# Side-chain swaps in a minibinder for bacterial single-stranded DNA-binding protein

The target is bacterial single-stranded DNA-binding protein.

Target sequence: MRDVNSLNKVILIGRLGGNPEVRFLPQSERAIARFSLATNELFYNPNSPENEVRTEWHKIVVWGKLAEFCEKFLTQGKQICIEGKLRTRNWDDKDGNKRTTTEVEALSIVLLGKRDDTRGSSDSYSKPDTSDTYSKPDTDDIPGKKDSPPEIDVNDDDIPF

Starting binder: DEARIRALLRRALELARRYLEGESSDEILRQLREVAREARRVADEPEGEEEEDRYYRRNNLFAAIRIILRAVRNMGKSAVATVLRAFEELASQ

Predicted starting complex, target first:
Amino acid sequence: MRDVNSLNKVILIGRLGGNPEVRFLPQSERAIARFSLATNELFYNPNSPENEVRTEWHKIVVWGKLAEFCEKFLTQGKQICIEGKLRTRNWDDKDGNKRTTTEVEALSIVLLGKRDDTRGSSDSYSKPDTSDTYSKPDTDDIPGKKDSPPEIDVNDDDIPF
Amino acid sequence: DEARIRALLRRALELARRYLEGESSDEILRQLREVAREARRVADEPEGEEEEDRYYRRNNLFAAIRIILRAVRNMGKSAVATVLRAFEELASQ
Repeated sequence: MRDVNSLNKVILIGRLGGNPEVRFLPQSERAIARFSLATNELFYNPNSPENEVRTEWHKIVVWGKLAEFCEKFLTQGKQICIEGKLRTRNWDDKDGNKRTTTEVEALSIVLLGKRDDTRGSSDSYSKPDTSDTYSKPDTDDIPGKKDSPPEIDVNDDDIPF
Repeated sequence: DEARIRALLRRALELARRYLEGESSDEILRQLREVAREARRVADEPEGEEEEDRYYRRNNLFAAIRIILRAVRNMGKSAVATVLRAFEELASQ
């Protein structure tokens, strides 16, 4: 049997940046959901005594019954695990420049609890007045990192709305 | 039957822990595949007019078991450890 030794697999654990945008395709009635997912990573900066937190935003695309699950159960801030694959598409921006966009097509989604912290179950979030709860290493080593969550473009050529 | 799948998830998490502790990956993967097959059977059992929410909850737990299997099969131990920690709350209902 002919075999292809390749693997396209992504597993992400992170939080939704906003509520899923869900649409149904007119001819097939197949649902599609799109949302952003944030993952955080500690990054050691040799020029700083503190670790930095680097946030990466991922564009998530979901089809079919799993998209309906997203509409029903996922809201901004929910923690989920996604298993999926990378999909890269090409498009032209409004200035005519060639652009590429990489999305994660989710194949499985696991909703991870009601809140991100069930350890103290009564532990409500504190107001951000605690000065030792953050260290924003705003050293601007992040030009081109990101300014805001990536916008989900539901009007691309791969989604016939 | 949600409780049965959650028990299978606990078994999958224990197998992942044993993998992290150095047990043979071939044997761990064999047992994880058996757990996933049993979880699929339980998830597919007919229950008449099942509520949509119960369907999604059972499939949520089954998806977690599949992800554990794939992490052990395809990813390094640090990724498996992260998955194990993230999924423990889900199993401890």

All structures and effects on binding here come from computed models of the complex, not from measurements.

## Asn74Glu

Q: What does a negative charge do at binder position 74, in helix 3?

A: The prediction is essentially unchanged, so Asn74 stays. Asparagine has no steady partner, and glutamate only grazes target Leu7 and Lys9 in a shifted pose, forming no salt bridge.

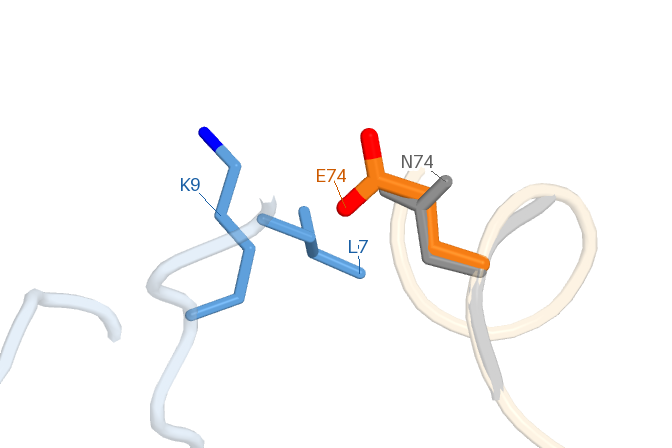
Asn74Glu beside target Leu7 and Lys9, with the old side chain gray, the new one orange and target residues blue. Throughout, dashed lines are the polar contacts of just the one model drawn; the text follows the consensus of the predictions, so the two can differ.

## Ala71Thr/Glu89Asp

Q: What about threonine in helix 3 and a shorter acid in helix 4?

A: This mutant comes out ahead in the prediction and becomes the best design so far. Thr71 brushes target Ile11, where alanine had no steady contact, and Asp89 grazes target Lys114 instead of Gly113. Binder Leu90 gains packing against target Leu112, while binder Ile67 loses target Ile11. This comparison cannot separate the two swaps.

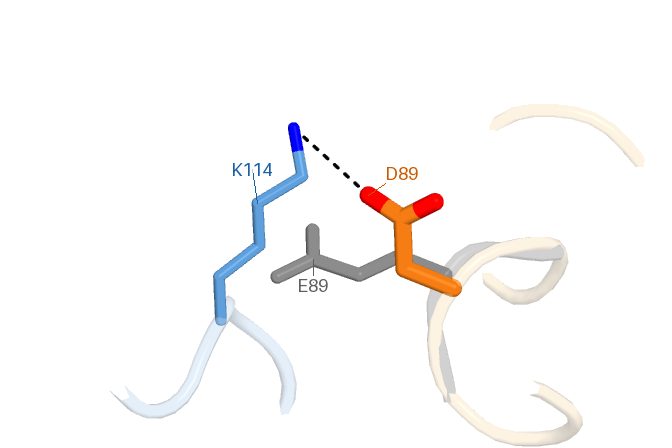
Glu89Asp near target Lys114, with the old binder overlaid on the new pose.

## Tyr56Phe/Ala64Leu

Q: Suppose helix 3 loses a hydroxyl at 56 and gains bulk at 64?

A: The pair is expected to hurt badly and is dropped. Tyr56 had rested against target Phe69 and Phe73, and Ala64 against target Val110; now the binder cannot be placed reliably. Leucine may crowd a tight spot, or the hydroxyl may matter.

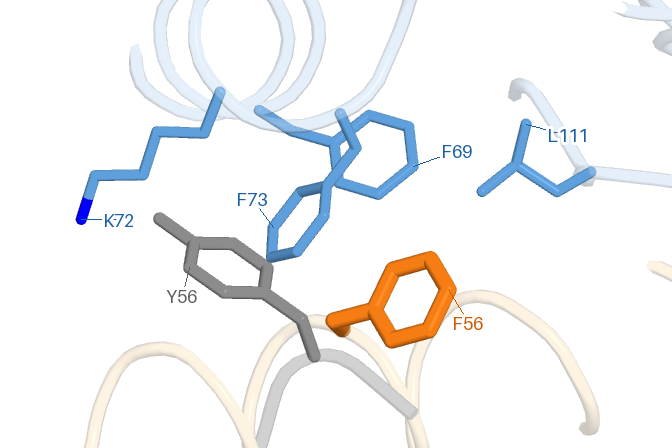
Tyr56Phe with target Phe69, Lys72, Phe73 and Leu111.

## Met75Phe

Q: How does an aromatic ring fare in the loop after helix 3?

A: It is expected to help, and Phe75 is carried forward. Methionine reached only target Ile11, whereas phenylalanine covers Lys9, Val10 and Ile11, probably because a broad ring buries more nonpolar surface. Binder Thr71 also settles against target Ile11, though binder Ala86 loses target Ile13.

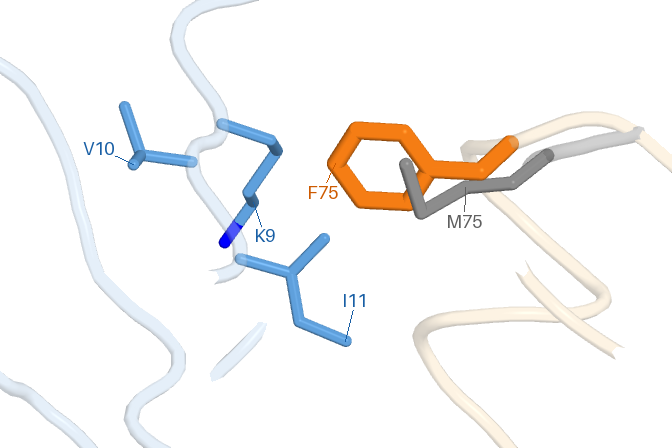
Met75Phe with target Lys9, Val10 and Ile11.

## Asn60Gln

Q: Does lengthening this helix 3 amide matter?

A: The prediction stays level, and Asn60 remains. Glutamine keeps the hydrogen bond to the target's Leu111 backbone, adds one to the Ile109 backbone and reaches Phe69. Binder Ala64 loses target Val110, however, which may offset those gains.

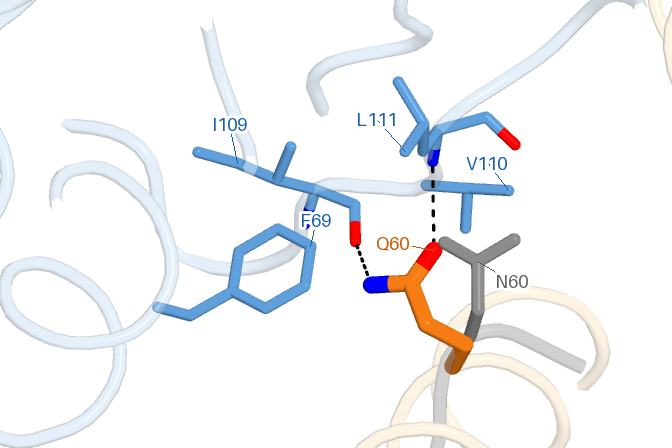
Asn60Gln with target Phe69, Ile109, Val110 and Leu111.

## Glu52Asp/Phe87Trp

Q: What follows from a shorter acid in helix 3 and a larger ring in helix 4?

A: The mutant falls far behind in the prediction and is set aside. Asp52 loses glutamate's salt bridge to target Lys72, plausibly for lack of reach. Trp87 keeps phenylalanine's contacts with target Cys81 and Leu112 but loses Val110. Either loss could be responsible.

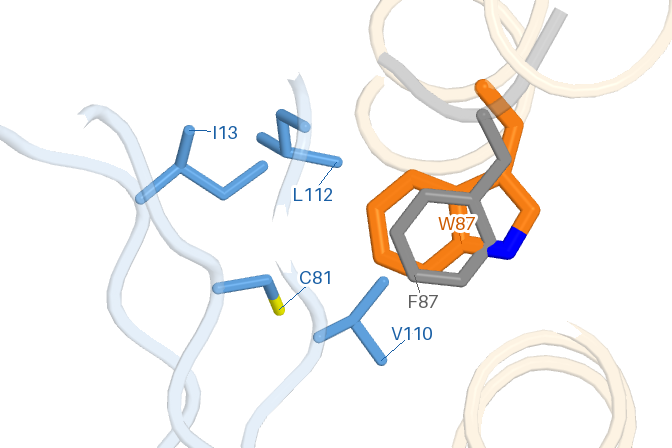
Phe87Trp with target Ile13, Cys81, Val110 and Leu112.

## Ile67Tyr/Arg70Ser

Q: And if helix 3 grows at 67 while shrinking at 70?

A: These swaps are expected to hurt, so neither is kept. In a shifted pose, Tyr67 touches more residues than isoleucine did and hydrogen-bonds to the target backbone at Leu12 and Ile82. Ser70, though, replaces arginine's salt bridges to target Glu83 and Asp157 with a hydrogen bond to Glu83. The lost charge pairing may outweigh the added packing.

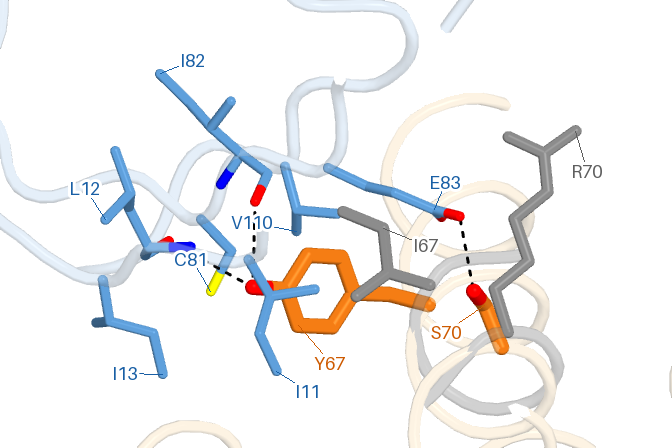
Ile67Tyr/Arg70Ser with target residues including Ile11, Leu12, Cys81, Ile82 and Glu83.

## Ala63Glu/Arg66Asn

Q: What happens when helix 3 gains an acid and loses an arginine?

A: The prediction is about even, and both swaps are left out. Glu63 hydrogen-bonds to target Ser108, where alanine only skimmed the neighboring residues, but Asn66 gives up arginine's contact with target Phe161. The pose shifts, and gains and losses seem to cancel.

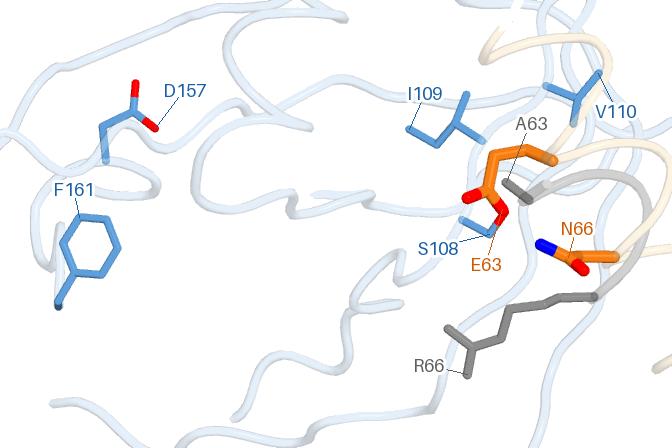
Ala63Glu/Arg66Asn with target Ser108, Ile109, Val110, Asp157 and Phe161.

## Arg57Lys

Q: Does it matter which positive side chain sits here in helix 3?

A: No real change is predicted, so Arg57 stays. Neither residue holds a steady target contact, which probably explains the indifference.

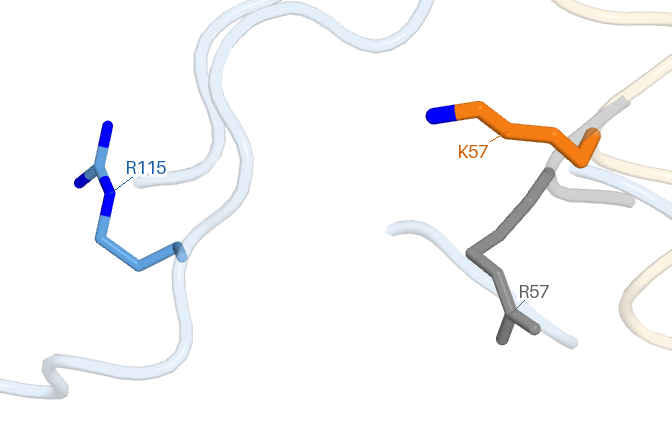
Arg57Lys with target Arg115.

## Thr71Trp/Thr82Val

Q: What if two threonines, in helices 3 and 4, turn hydrophobic?

A: The mutant comes out behind in the prediction and is discarded. Trp71 extends from target Ile11 to Ile13, Cys81 and Glu83, while position 82 still only grazes Ile13. Binder Ile67 and Arg70 both lose packing against target Glu83, suggesting that the large ring displaces its neighbors.

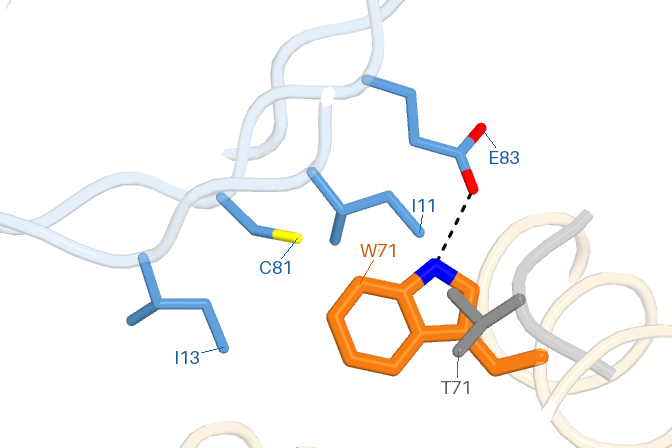
Thr71Trp with target Ile11, Ile13, Cys81 and Glu83.

## Ile67Ala/Phe75Tyr

Q: How does trimming position 67 combine with a hydroxyl on the loop's ring?

A: The prediction is roughly a tie, and Ile67 and Phe75 remain. Alanine gives up packing against target Cys81, Glu83 and Ser108. As the pose shifts, Tyr75 keeps target Ile11, loses Lys9 and Val10, and hydrogen-bonds to Glu83, which may compensate.

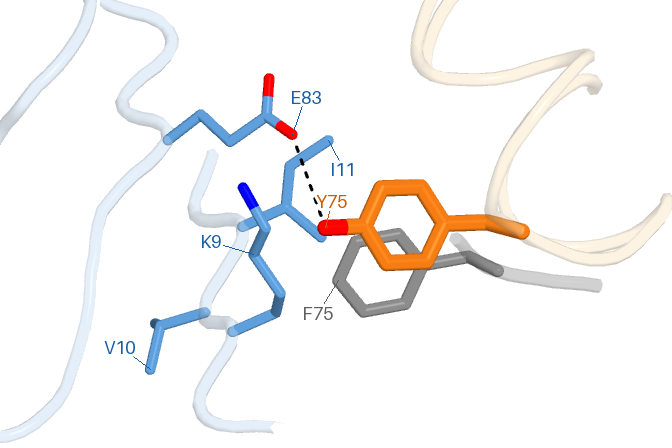
Phe75Tyr with target Lys9, Val10, Ile11 and Glu83.

## Phe75Lys/Phe87Asp

Q: What do charges do in place of these two binder rings?

A: They are expected to hurt severely and are not adopted. No dependable pose emerges. Phe75 had covered target Lys9 through Ile11, and Phe87 target Cys81, Val110 and Leu112. Burying charges against such largely nonpolar surfaces is probably costly.

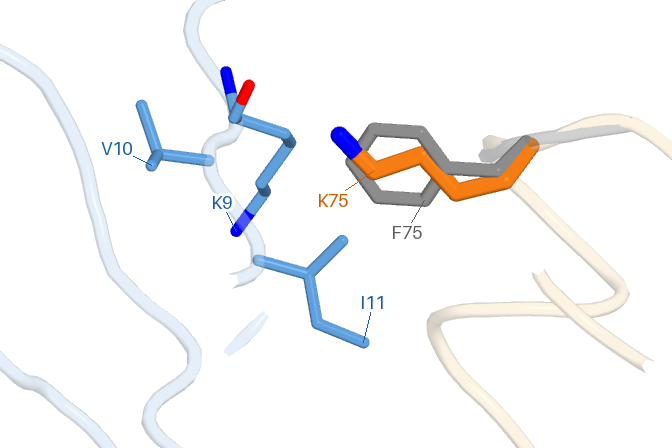
Phe75Lys overlaid on the earlier pose, with target Lys9, Val10 and Ile11.

## Asn60Trp/Ile67Thr

Q: Suppose helix 3 takes tryptophan at 60 and threonine at 67?

A: The prediction puts this mutant far behind, and it is dropped. With no trustworthy pose, we can only infer why: tryptophan may not reproduce asparagine's hydrogen bond to target Leu111, and threonine offers target Cys81 less nonpolar surface.

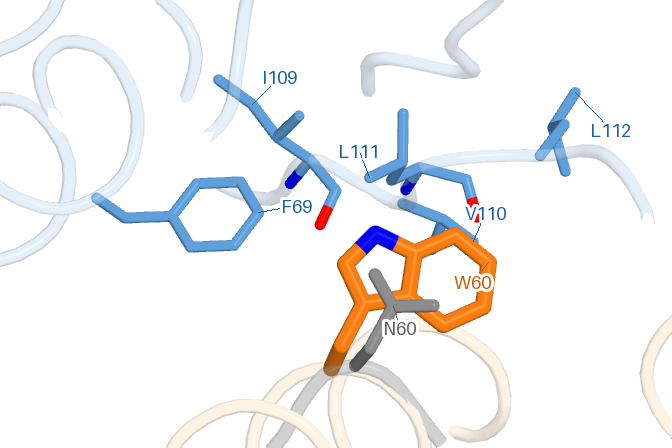
Asn60Trp overlaid on the earlier pose, with target Phe69 and Ile109 through Leu112.

## Arg66Asn/Asn74His

Q: What if asparagine at 66 comes with histidine further along helix 3?

A: Little moves in the prediction, so neither is kept. Position 66 again loses target Phe161, and position 74 trades target Lys9 for Leu7. The old contacts appear dispensable.

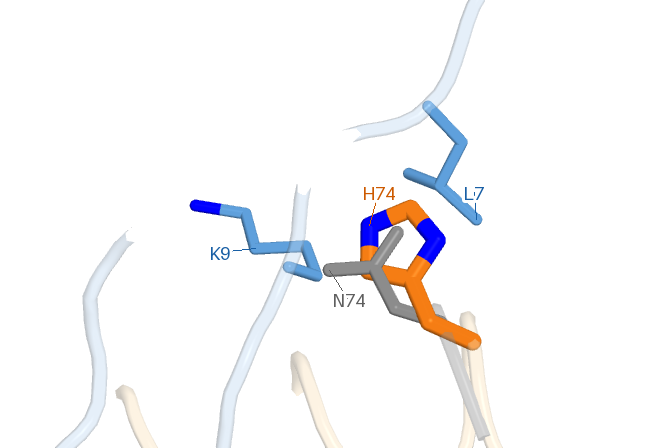
Asn74His with target Leu7 and Lys9.

## Asp89Glu

Q: What does restoring the original glutamate in helix 4 do?

A: It makes no clear predicted difference, and Asp89 stays. Aspartate now lacks a steady partner, and glutamate merely brushes target Lys114. This hints that Ala71Thr drove the earlier paired gain, although the binder has changed since.

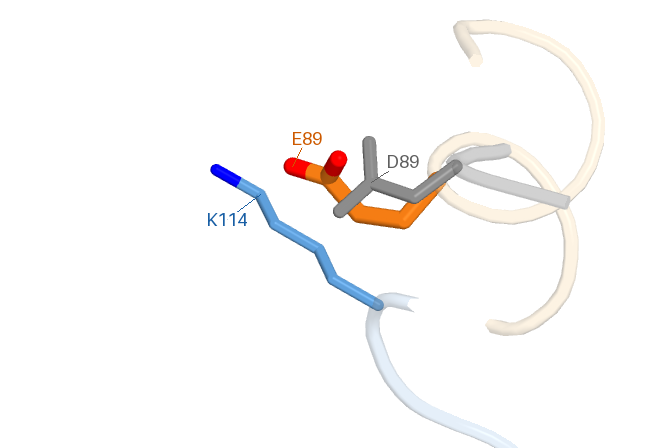
Asp89Glu with target Lys114.

## Ala39Gly/Thr82Arg

Q: How about glycine in helix 2 with arginine in helix 4?

A: Together they are expected to help, and both join the best design so far. The contacts do not explain why: before and after, position 39 has no steady partner and position 82 only grazes target Ile13.

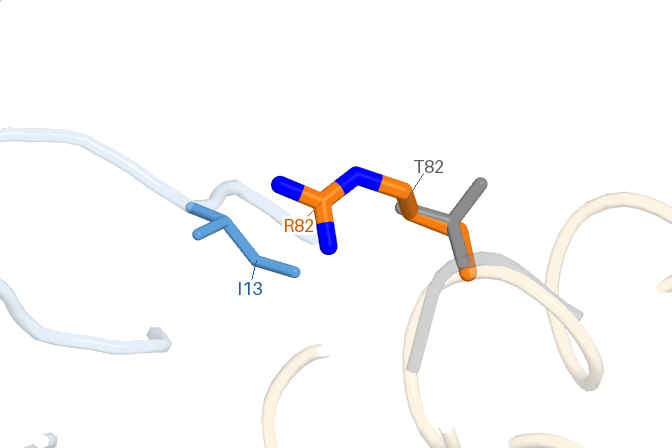
Thr82Arg with target Ile13.

## Asn60Val/Phe87Leu

Q: What happens with aliphatic side chains at binder positions 60 and 87?

A: This mutant lands far behind in the prediction and is rejected. Its placement is uncertain. Valine's side chain cannot hydrogen-bond to target Leu111, and leucine may cover target Cys81, Val110 and Leu112 less fully than phenylalanine. The blame cannot be divided.

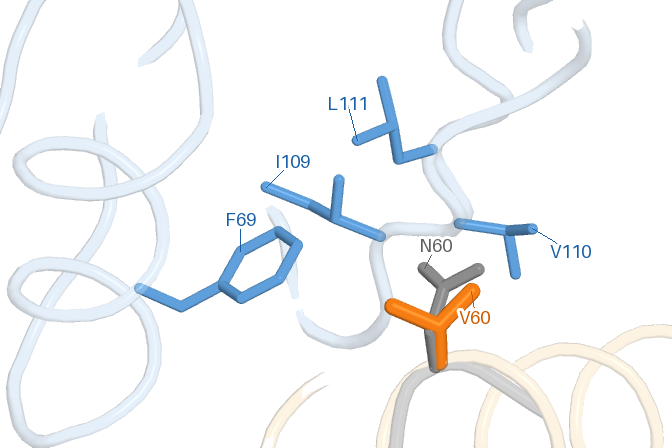
Asn60Val overlaid on the earlier pose, with target Phe69, Ile109, Val110 and Leu111.

## Glu45Ala/Ser92Ala

Q: What do alanines do at loop position 45 and helix 4 position 92?

A: The prediction holds about steady, and neither is retained. Both positions lack a lasting target contact before and after. Binder Arg70 gains a salt bridge to target Asp156, without evident benefit.

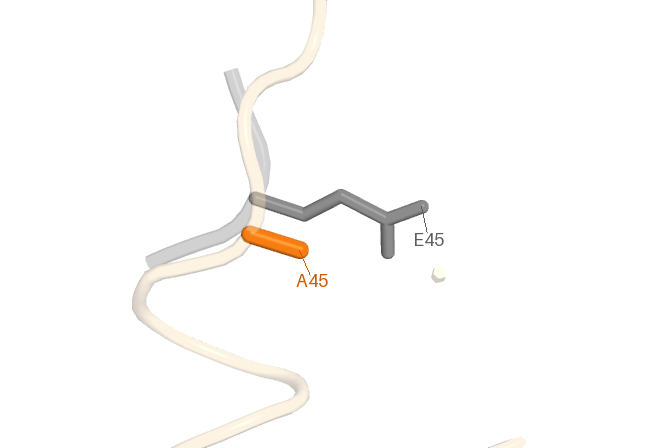
Glu45Ala, with no target residue near enough to draw.

## What this target wants from a binder

The best design overall carries Ala39Gly/Ala71Thr/Met75Phe/Thr82Arg/Glu89Asp. It comes out far ahead of the start in the prediction, with a confidently modelled interface.

Final binder: DEARIRALLRRALELARRYLEGESSDEILRQLREVAREGRRVADEPEGEEEEDRYYRRNNLFAAIRIILRTVRNFGKSAVARVLRAFEDLASQ

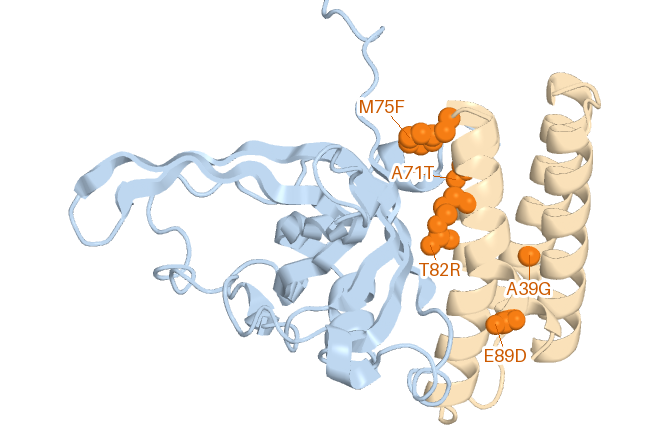
The final complex, with the target pale blue, the binder pale orange and side chains that differ from the start as orange spheres.

The predictions favor nonpolar cover for the target's strands: binder Phe75 over target Lys9 through Ile11, and binder Phe87 over target Cys81, Val110 and Leu112. Binder Ala64, Ile67, Thr71 and Leu90 fill in around them, while Tyr56 meets the target's helical Phe69 and Phe73.

They also favor matched polar partners: an amide at binder position 60 for the target's Leu111 backbone, glutamate at 52 for target Lys72, and arginine at 70 for target Glu83.

The models argue against charges at 75 and 87, resizing Phe87, losing the amide or salt bridges, and bulky residues at 64 or 71. These cautions all come from paired swaps, so each is tentative. Extra contacts alone do not ensure better predicted binding, especially when neighbors lose theirs.